# Antibody variants against a stress-response A/B barrel protein

A glutamate sits near the end of a helix in this site, a negative charge beside a patch of leucine and cysteine side chains. The target is a stress-response A/B barrel domain-containing protein from Bacillales, and the binder is an antibody Fv. Every structure and every verdict on binding here comes from computation, not measurement.

Target: MKPTEATRHMRYEHMVFFKWKQNITRENESELVKELLCFKELIPGILDISAGHNITEEIDKIQGYTLGLRITFENQQALKGYAVHPVHQSFKEKIKGKYDNVLVMDYPIQN

Starting design: VH: QVQLVQSGAEVKKPGASVKVSCKAFGYISPTSAIHWVRQAPGQGLEWVGWILFLIGKPNYAQKFQGRVTMTRDTSISTAYMELSRLRSDDTAVYYCARLLRREGSRFIWGQGTMVTVSS VL: DIQMTQSPSSVSASVGDRVTIACRASESVYDYLNWYQQRPGKAPQLLIYAASNLQSGVPSRFSGSGSGTDFTLTINSLQPEDFATYYCQQAWFDFATFGGGTKLEIK

Predicted complex (target, then binder):
């Protein structure tokens, strides 16, 4: 499917929340954050990226999710390319078996 | 706007090493990569490698693995490329370049550093 | 490493001519293919990014096409300032793999 003129320039948010198994430390998370932030320079089509530890005061709503990632993609092609990109796949292999769950939300940025 | 300024020309003998610097002026993201590309006289562009500024992790083209070392000093926004065991065919202009992520990952180039290897 | 094969290595042409330059990748780079122009003694300058998008300030006589592994740069109605060397460059993985270049010379 080829994008239309309007969707060719539509940006996408990709949000990911990680629920780790007990053996992931705060230091481990800090190293993962650094690796995730480097995606911007390694994977094409990323306009902005942020990642960090969950610091919410709404303790009852954490539900075990301690690390967040947000990527803004320049268009749908960039989002689709990210899914298969070797750098992303290498990260996925690195964390395989180390989490209880991962929540993912992809949505177009309306404007 | 980012500007990259490289160290001056070098003349070296075969077997020596050369270290070229690349200082960034203006805003540069801590997660930025600095690439190194060379061009021998009358020849094409050849990618040497890159280094991630934040973590200091380099990635080298296979051809240069074992002879190149890329480092950086974040306190002065400077990247370095050192090439060892120089040969006459390492004579080239060495460019540093930063990827501009918008609009398809294009480069912003330094002015180039001529390295001449001769006996 | 992704290998980029560029052809022809050189071409002689006259002002007003149409020139087409080809670039082939050893594996898919999707649309992440850039074209650069380089004048003697100068760093390369971006012409086309993401296969077909003109960089700001680039004349419309330049166009790019292709995806996956096969890409083309076309220059319509050559001007005197277009005689330079042209490079393709993939920006998909390991960044900055370049084609061998195409030298465009005045006939």
């Amino acid at each position: 499917m080829k994008p239309t003129e309007a969707t060719r320039h539509m940006r996408y948010e990709h949000m990911v929340f990680f629920k780790w198994k007990q053996n992931i430390t705060r230091e481990n998370e800090s190293e993962l954050v650094k690796e995730l932030l480097c995606f911007k320079e390694l994977i094409p089509g990323i306009l902005d990226i942020s990642a960090g530890h969950n610091i919410t005061e709404e303790i009852d709503k954490i539900q075990g999710y301690t690390l967040g990632l947000r990527i803004t993609f320049e268009n749908q092609q960039a989002l689709k390319g990210y899914a298969v990109h070797p750098v992303h796949q290498s990260f996925k292999e690195k964390i395989k078996g180390k989490y209880d769950n991962v929540l993912v939300m992809d949505y177009p940025i309306q404007n | 706007q980012v500007q990259l300024v490289q160290s001056g020309a070098e003349v070296k003998k075969p077997g020596a090493s050369v270290k070229v610097s690349c200082k960034a002026f203006g805003y540069i993201s801590p997660t930025s990569a600095i690439h190194w590309v060379r061009q021998a006289p009358g020849q094409g562009l050849e990618w040497v490698g890159w280094i991630l500024f934040l973590i200091g992790k380099p990635n080298y083209a296979q051809k240069f693995q074992g002879r190149v070392t890329m480092t950086r000093d974040t306190s002065i926004s400077t990247a370095y490329m050192e090439l060892s065991r120089l040969r006459s065919d390492d004579t080239a202009v060495y460019y540093c370049a930063r990827l501009l992520r918008r609009e398809g990952s294009r480069f912003i180039w330094g002015q180039g550093t001529m390295v001449t290897v001769s006996s | 490493d992704i290998q980029m094969t560029q052809s022809p290595s050189s071409v002689s042409a006259s002002v007003g001519d149409r020139v087409t330059i080809a670039c082939r990748a050893s594996e898919s780079v999707y649309d992440y293919l850039n074209w650069y122009q380089q004048r003697p003694g100068k760093a390369p300058q971006l012409l086309i990014y993401a296969a077909s998008n003109l960089q700001s300030g680039v004349p419309s006589r330049f166009s790019g096409s292709g995806s996956g592994t096969d890409f083309t740069l076309t220059i319509n109605s050559l001007q005197p300032e277009d005689f330079a060397t042209y490079y393709c460059q993939q920006a998909w993985f390991d960044f900055a793999t370049f084609g061998g270049g195409t030298k465009l010379e005045i006939k």

Heavy- and light-chain residues carry the prefixes H: and L:, and target residues carry none. Numbering is sequential along each chain. At the start, the heavy chain covers that glutamate, E41, along with K34, L37, C38, K40 and L42, while the light chain meets P44 and the stretch from Q77 to V87. Each design is built on and compared with the reference, the best design so far.

1. L:A91I + L:F95M edits CDR-L3, where L:A91 only grazes P44 and L:F95 has no lasting contact. The pair is predicted to be neutral, and the start remains the reference. Neither new side chain engages further. Elsewhere, H:R98 gains a salt bridge with E41, L:Y32 a hydrogen bond to E74 and L:Y30 contact with Q77, perhaps offset by L:F93 leaving H85 and V87.

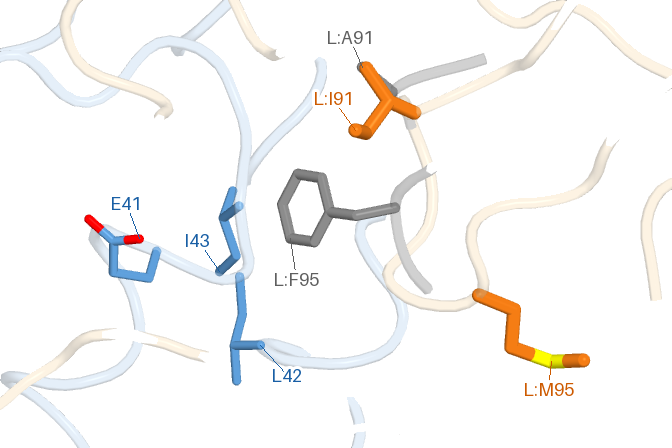
L:A91I + L:F95M, with old side chains gray, new ones orange, and target residues E41, L42 and I43 blue. These views use one predicted model apiece and draw its polar contacts as dashes; the description keeps to bonds found in a majority of the models.

2. H:T31Y + H:R101A replaces a threonine resting on L37 and an arginine that lies along K40, E41 and L42, hydrogen bonding to the target backbone. Predicted binding is about the same, so neither edit is kept. The tyrosine reaches L37 and C38, which may compensate for an alanine that merely brushes K40 and G45.

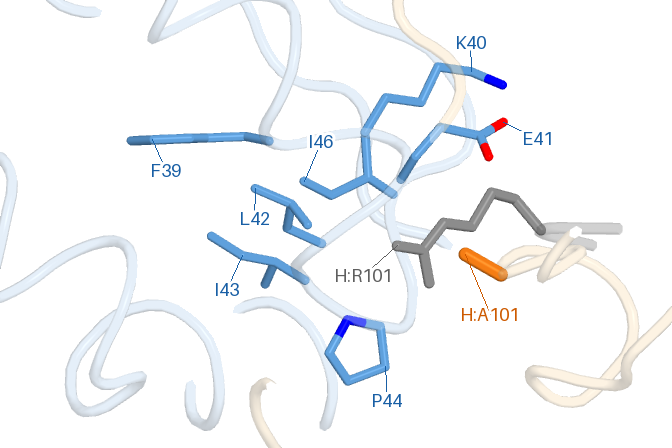
H:R101A beside K40, E41 and L42.

3. L:F93P replaces a CDR-L3 ring lying against H85, P86 and V87. Predicted affinity falls sharply, and the edit is dropped. The antibody can no longer be placed reliably on the target. Proline removes the aromatic surface and restricts the backbone, and either effect could unsettle the loop.

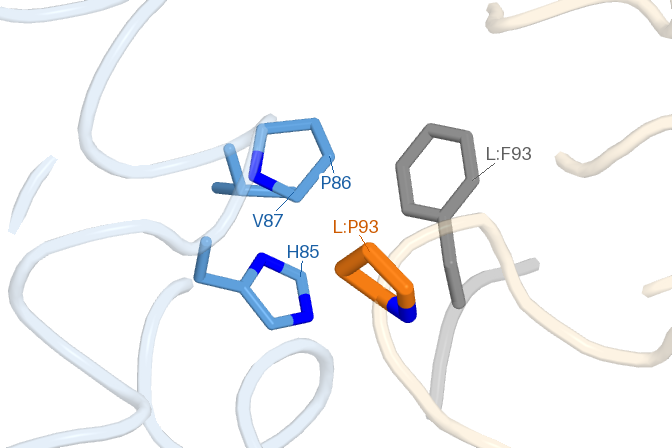
L:F93P with H85, P86 and V87.

4. H:T31F + H:L52N changes the threonine on L37 and a CDR-H2 leucine touching C38 and L42. Predicted affinity holds level, and the reference stays. The phenylalanine still meets L37, while the asparagine loses the leucine's contacts. That loss is either cheap or masked by the larger ring.

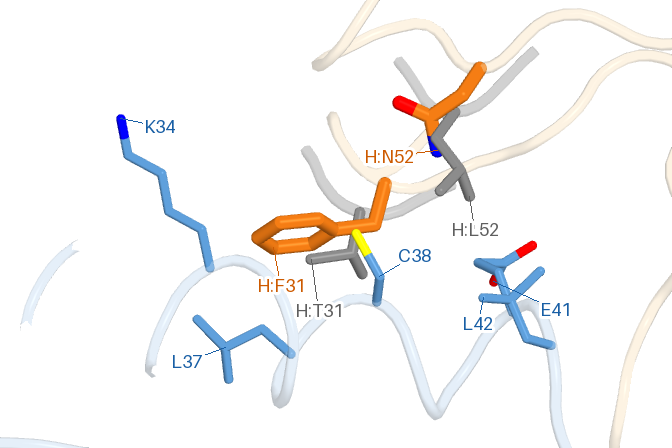
H:T31F + H:L52N near L37, C38 and L42.

5. H:L52W + L:W92A enlarges that same leucine and trims a tryptophan that spans P44, G81, V84, H85 and P86, with a backbone hydrogen bond to H85. This design is expected to be a much weaker binder and is set aside. No dependable binding arrangement emerges. Crowding near C38, lost light-chain packing or both could be responsible.

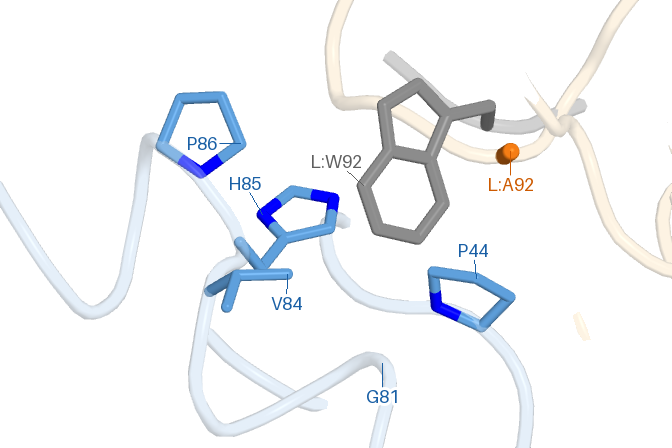
L:W92A among P44, G81, V84, H85 and P86.

6. H:W50S + L:S52D replaces a tryptophan touching L42 and a CDR-L2 serine with no regular target partner. Predicted binding is stronger, and this design becomes the reference. H:S50 gives up L42, but L:D52 forms salt bridges with K2 and R8, and H:L52 adds contact with E41. Charge pairing is a plausible source of the gain, though the edits are not tested separately.

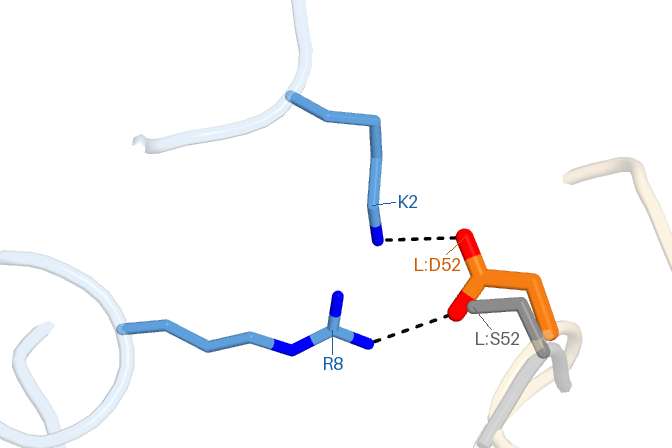
L:S52D with K2 and R8.

7. L:Y32F removes the hydroxyl from a CDR-L1 tyrosine that rests against P44. The edit is expected to reduce affinity and is not kept. The ring still meets P44, so the contacts do not explain the result. The hydroxyl may have a polar role, as its bond to E74 in design 1 suggests.

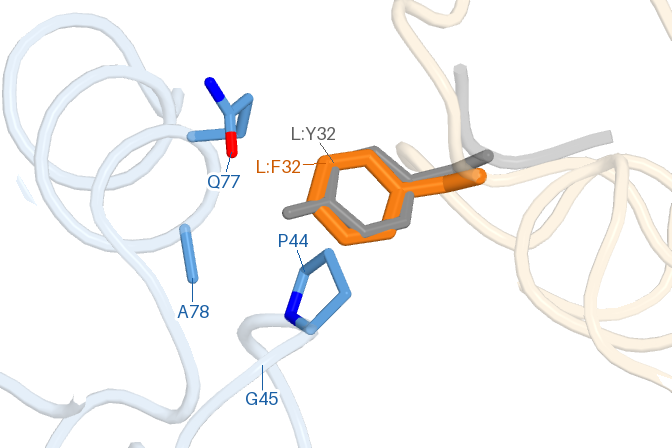
L:Y32F near P44, G45, Q77 and A78.

8. L:W92F shrinks the aromatic residue spanning P44, G81 and V84 through P86. Predicted affinity rises, making this the reference. Phenylalanine keeps P44, G81, H85 and the backbone hydrogen bond. L:Y30 gains Q77 and G81, and H:R101 gains I43, while L:F93 loses H85 and V87. The smaller ring may let neighbouring loops settle more favorably.

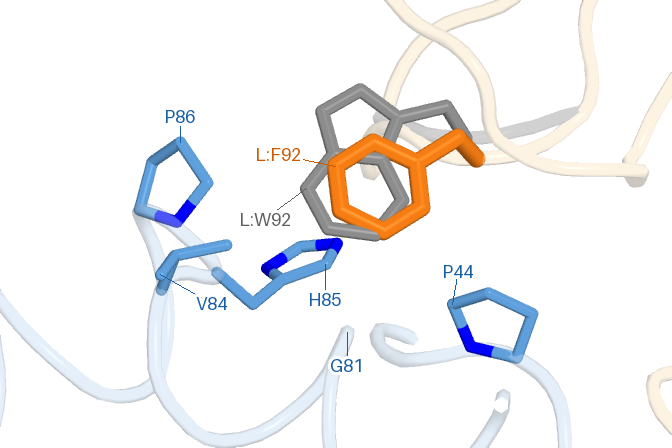
L:W92F among P44, G81, V84, H85 and P86.

9. H:R101F + L:F92E replaces the arginine now running from E41 to P44, bonded to the backbone of E41 and L42, and the ring on P44, G81 and H85. The pair is predicted to be strongly deleterious and is discarded. The modelled placement becomes uncertain. Phenylalanine cannot supply arginine's side-chain hydrogen bonds, and glutamate probably pays a penalty where a nonpolar ring sat, but their shares are unknown.

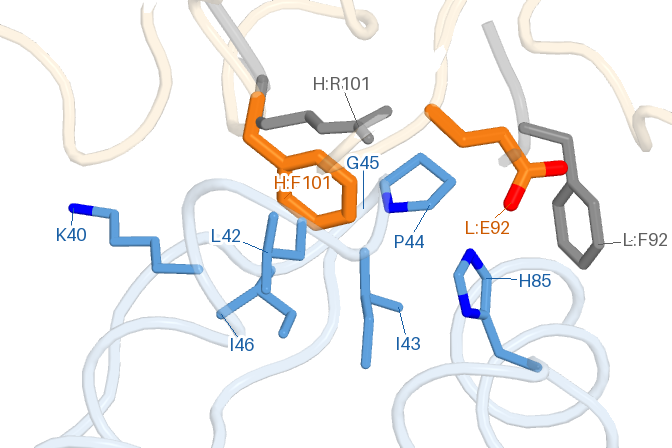
H:R101F + L:F92E laid onto the reference pose, near L42, I43, P44 and H85.

10. H:R98E reverses the charge of a CDR-H3 arginine that forms a salt bridge with E41 in the reference. Predicted binding is weaker, so the arginine stays. The new glutamate finds no stable partner. New hydrogen bonds involving backbone atoms, from H:R101 to G45 and H:E103 to E74, apparently cannot make up for the lost charge pair.

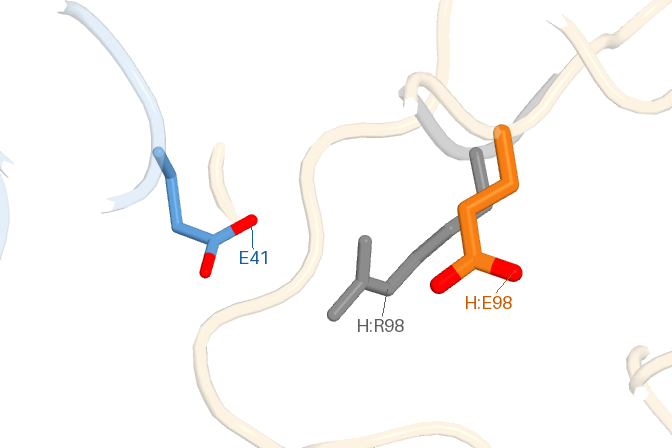
H:R98E with E41.

11. H:L99F + L:D31S changes a leucine that skims E41 and an aspartate that lies against Q77 and hydrogen bonds to it. The pair is expected to enhance affinity, and both edits enter the reference. L:S31 keeps a hydrogen bond to Q77 and adds a backbone one, while H:F99 still hardly reaches E41. H:E103 gains a backbone hydrogen bond to E74, and H:I55 leaves C38. The added bonds may help, but neither edit can be credited alone.

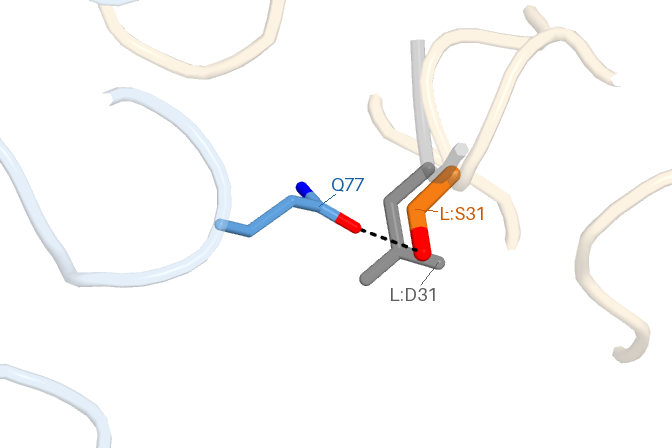
L:D31S with Q77.

12. L:Y30F + L:S31R alters a tyrosine touching Q77, G81 and V84, and the serine bonded to Q77. Predicted affinity is essentially unchanged, as is the reference. The phenylalanine keeps the tyrosine's contacts. The arginine leans on Q77 without the hydrogen bonds and approaches the like-charged R8. H:E103 loses its bond to E74, while H:L52 gains E41. The contacts do not show clearly why this balances out.

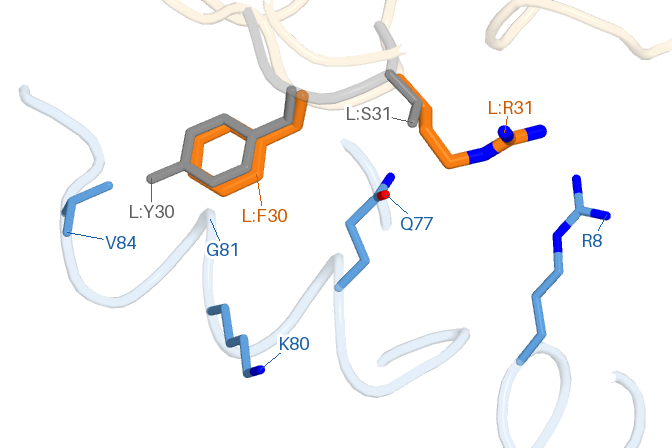
L:Y30F + L:S31R near R8, Q77, G81 and V84.

13. H:L52E + H:L54G replaces two CDR-H2 leucines, the first on C38 and L42, the second on K34 and C38. Predicted binding is far weaker, and both leucines stay. The complex has no trustworthy geometry. A charge against a nonpolar patch, along with glycine's lost packing and added flexibility, probably disrupts this loop's fit.

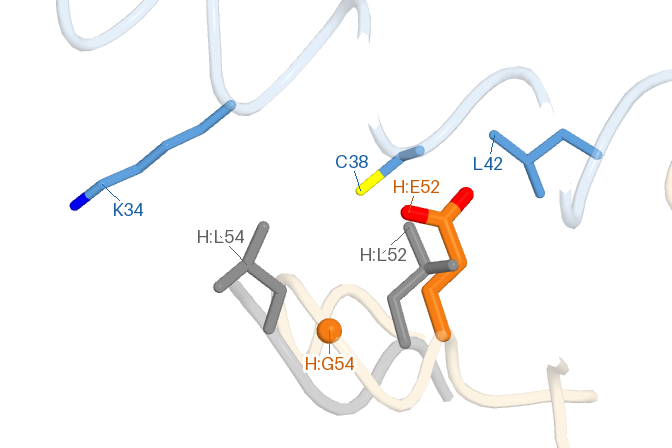
H:L52E + H:L54G laid onto the reference pose, with K34, C38 and L42.

14. H:L52W + L:F93W puts tryptophans in place of the leucine on C38 and L42 and the phenylalanine on P86. Predicted affinity falls steeply, and the reference stands. The binding mode is unresolved. Excess bulk is a reasonable guess: design 5 shares H:L52W and fares similarly, although neither design isolates it.

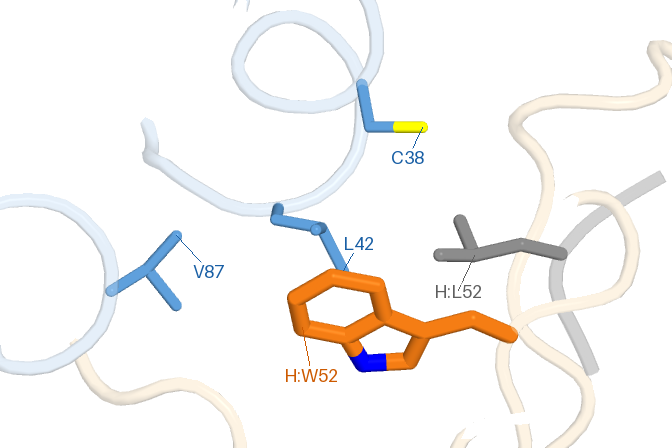
H:L52W near C38, L42 and V87.

15. H:A33I + L:D94F changes an alanine lightly touching E41 and an aspartate lying against L42 and V87. The pair is expected to reduce affinity greatly and is dropped. The isoleucine contacts E41 and L42, and the phenylalanine retains only L42. Although L:D52 regains a salt bridge with R8, the backbone hydrogen bonds from H:R101 to L42 and L:S31 to Q77 disappear. The larger side chains may shift the interface out of register.

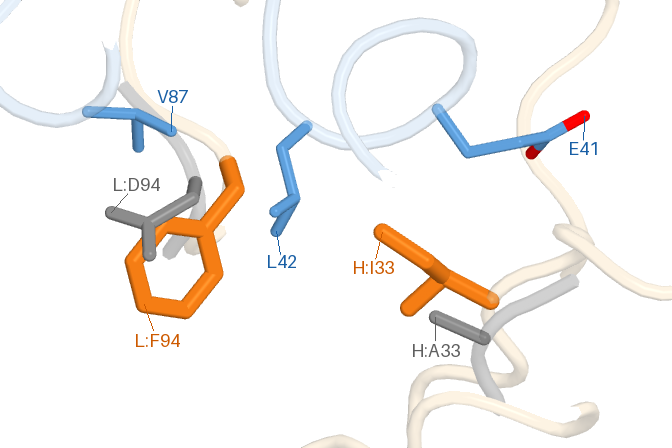
H:A33I + L:D94F with E41, L42 and V87.

16. H:S50W + L:S31D restores two starting residues, replacing a serine without a firm contact and the serine bonded to Q77. The pair is predicted to be beneficial and is carried forward. H:W50 covers L42, and L:D31 rests on Q77, keeping the backbone hydrogen bond. H:R102 gains I46. This packing may outweigh the like charges now close together (H:R102 with K40, H:E103 with E74), the lost H:R101 bond to L42 and the lost L:Y30 contact with V84. Both reversed edits arrived in favorable pairs, a reminder that a pair's result need not reflect each member.

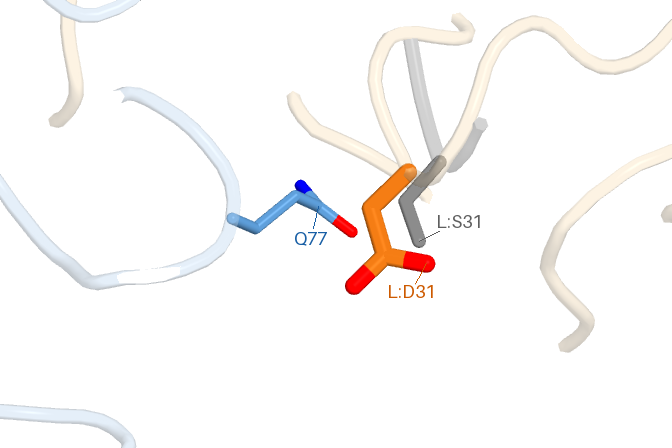
L:S31D with Q77.

17. H:A33Y + H:R101L replaces an alanine with a backbone hydrogen bond to E41 and the arginine that lies on E41 and bonds to the backbone of E41 and G45. The result is expected to be a far weaker binder and is not kept. Its position on the target is unclear. Tyrosine may crowd E41, and leucine lacks arginine's polar tip, so either could contribute.

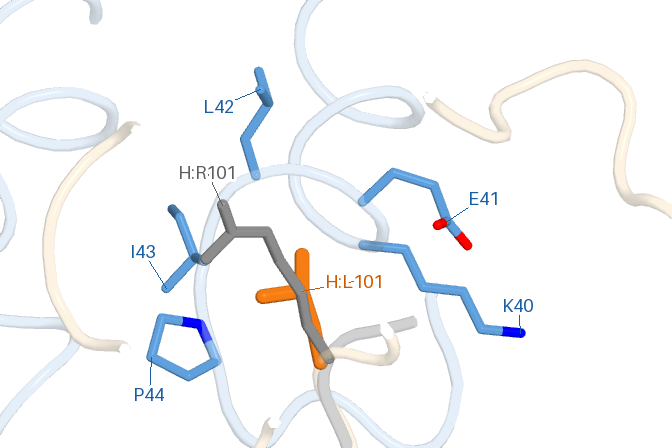
H:R101L beside K40, E41, L42, I43 and P44.

The best overall is design 16, which differs from the start by H:L99F + L:S52D + L:W92F. Its predicted binding is far stronger than the start's, and its interface is modelled with confidence.

Final design: VH: QVQLVQSGAEVKKPGASVKVSCKAFGYISPTSAIHWVRQAPGQGLEWVGWILFLIGKPNYAQKFQGRVTMTRDTSISTAYMELSRLRSDDTAVYYCARFLRREGSRFIWGQGTMVTVSS VL: DIQMTQSPSSVSASVGDRVTIACRASESVYDYLNWYQQRPGKAPQLLIYAADNLQSGVPSRFSGSGSGTDFTLTINSLQPEDFATYYCQQAFFDFATFGGGTKLEIK

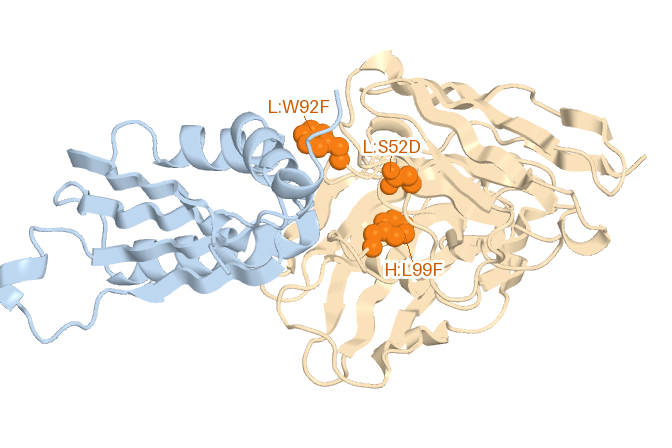
The final complex, with the target pale blue, the binder pale orange and side chains that differ from the start as orange spheres.

Around E41, the predictions favor a positive partner at H:R98, where charge reversal alone is costly, and a small residue at H:A33. H:R101 bonds to the nearby backbone, though alanine is tolerated there alongside H:T31Y. The surface from K34 to L42 suits nonpolar side chains at H:W50, H:L52, H:L54 and H:I55. H:F99 belongs to the best combination without an evident contact role.

On the light chain, the predictions favor phenylalanine at L:F92 against G81 and H85, the ring of L:F93 on P86, and a tyrosine with its hydroxyl at L:Y32 beside P44. The best design also sets an acid, L:D52, opposite R8, and places L:Y30 and L:D31 against Q77. The predictions argue against proline at L:F93. On the less certain evidence of paired edits, they also discourage alanine or glutamate at L:F92, tryptophan or glutamate at H:L52, glycine at H:L54, and extra bulk at H:A33, L:F93 or L:D94.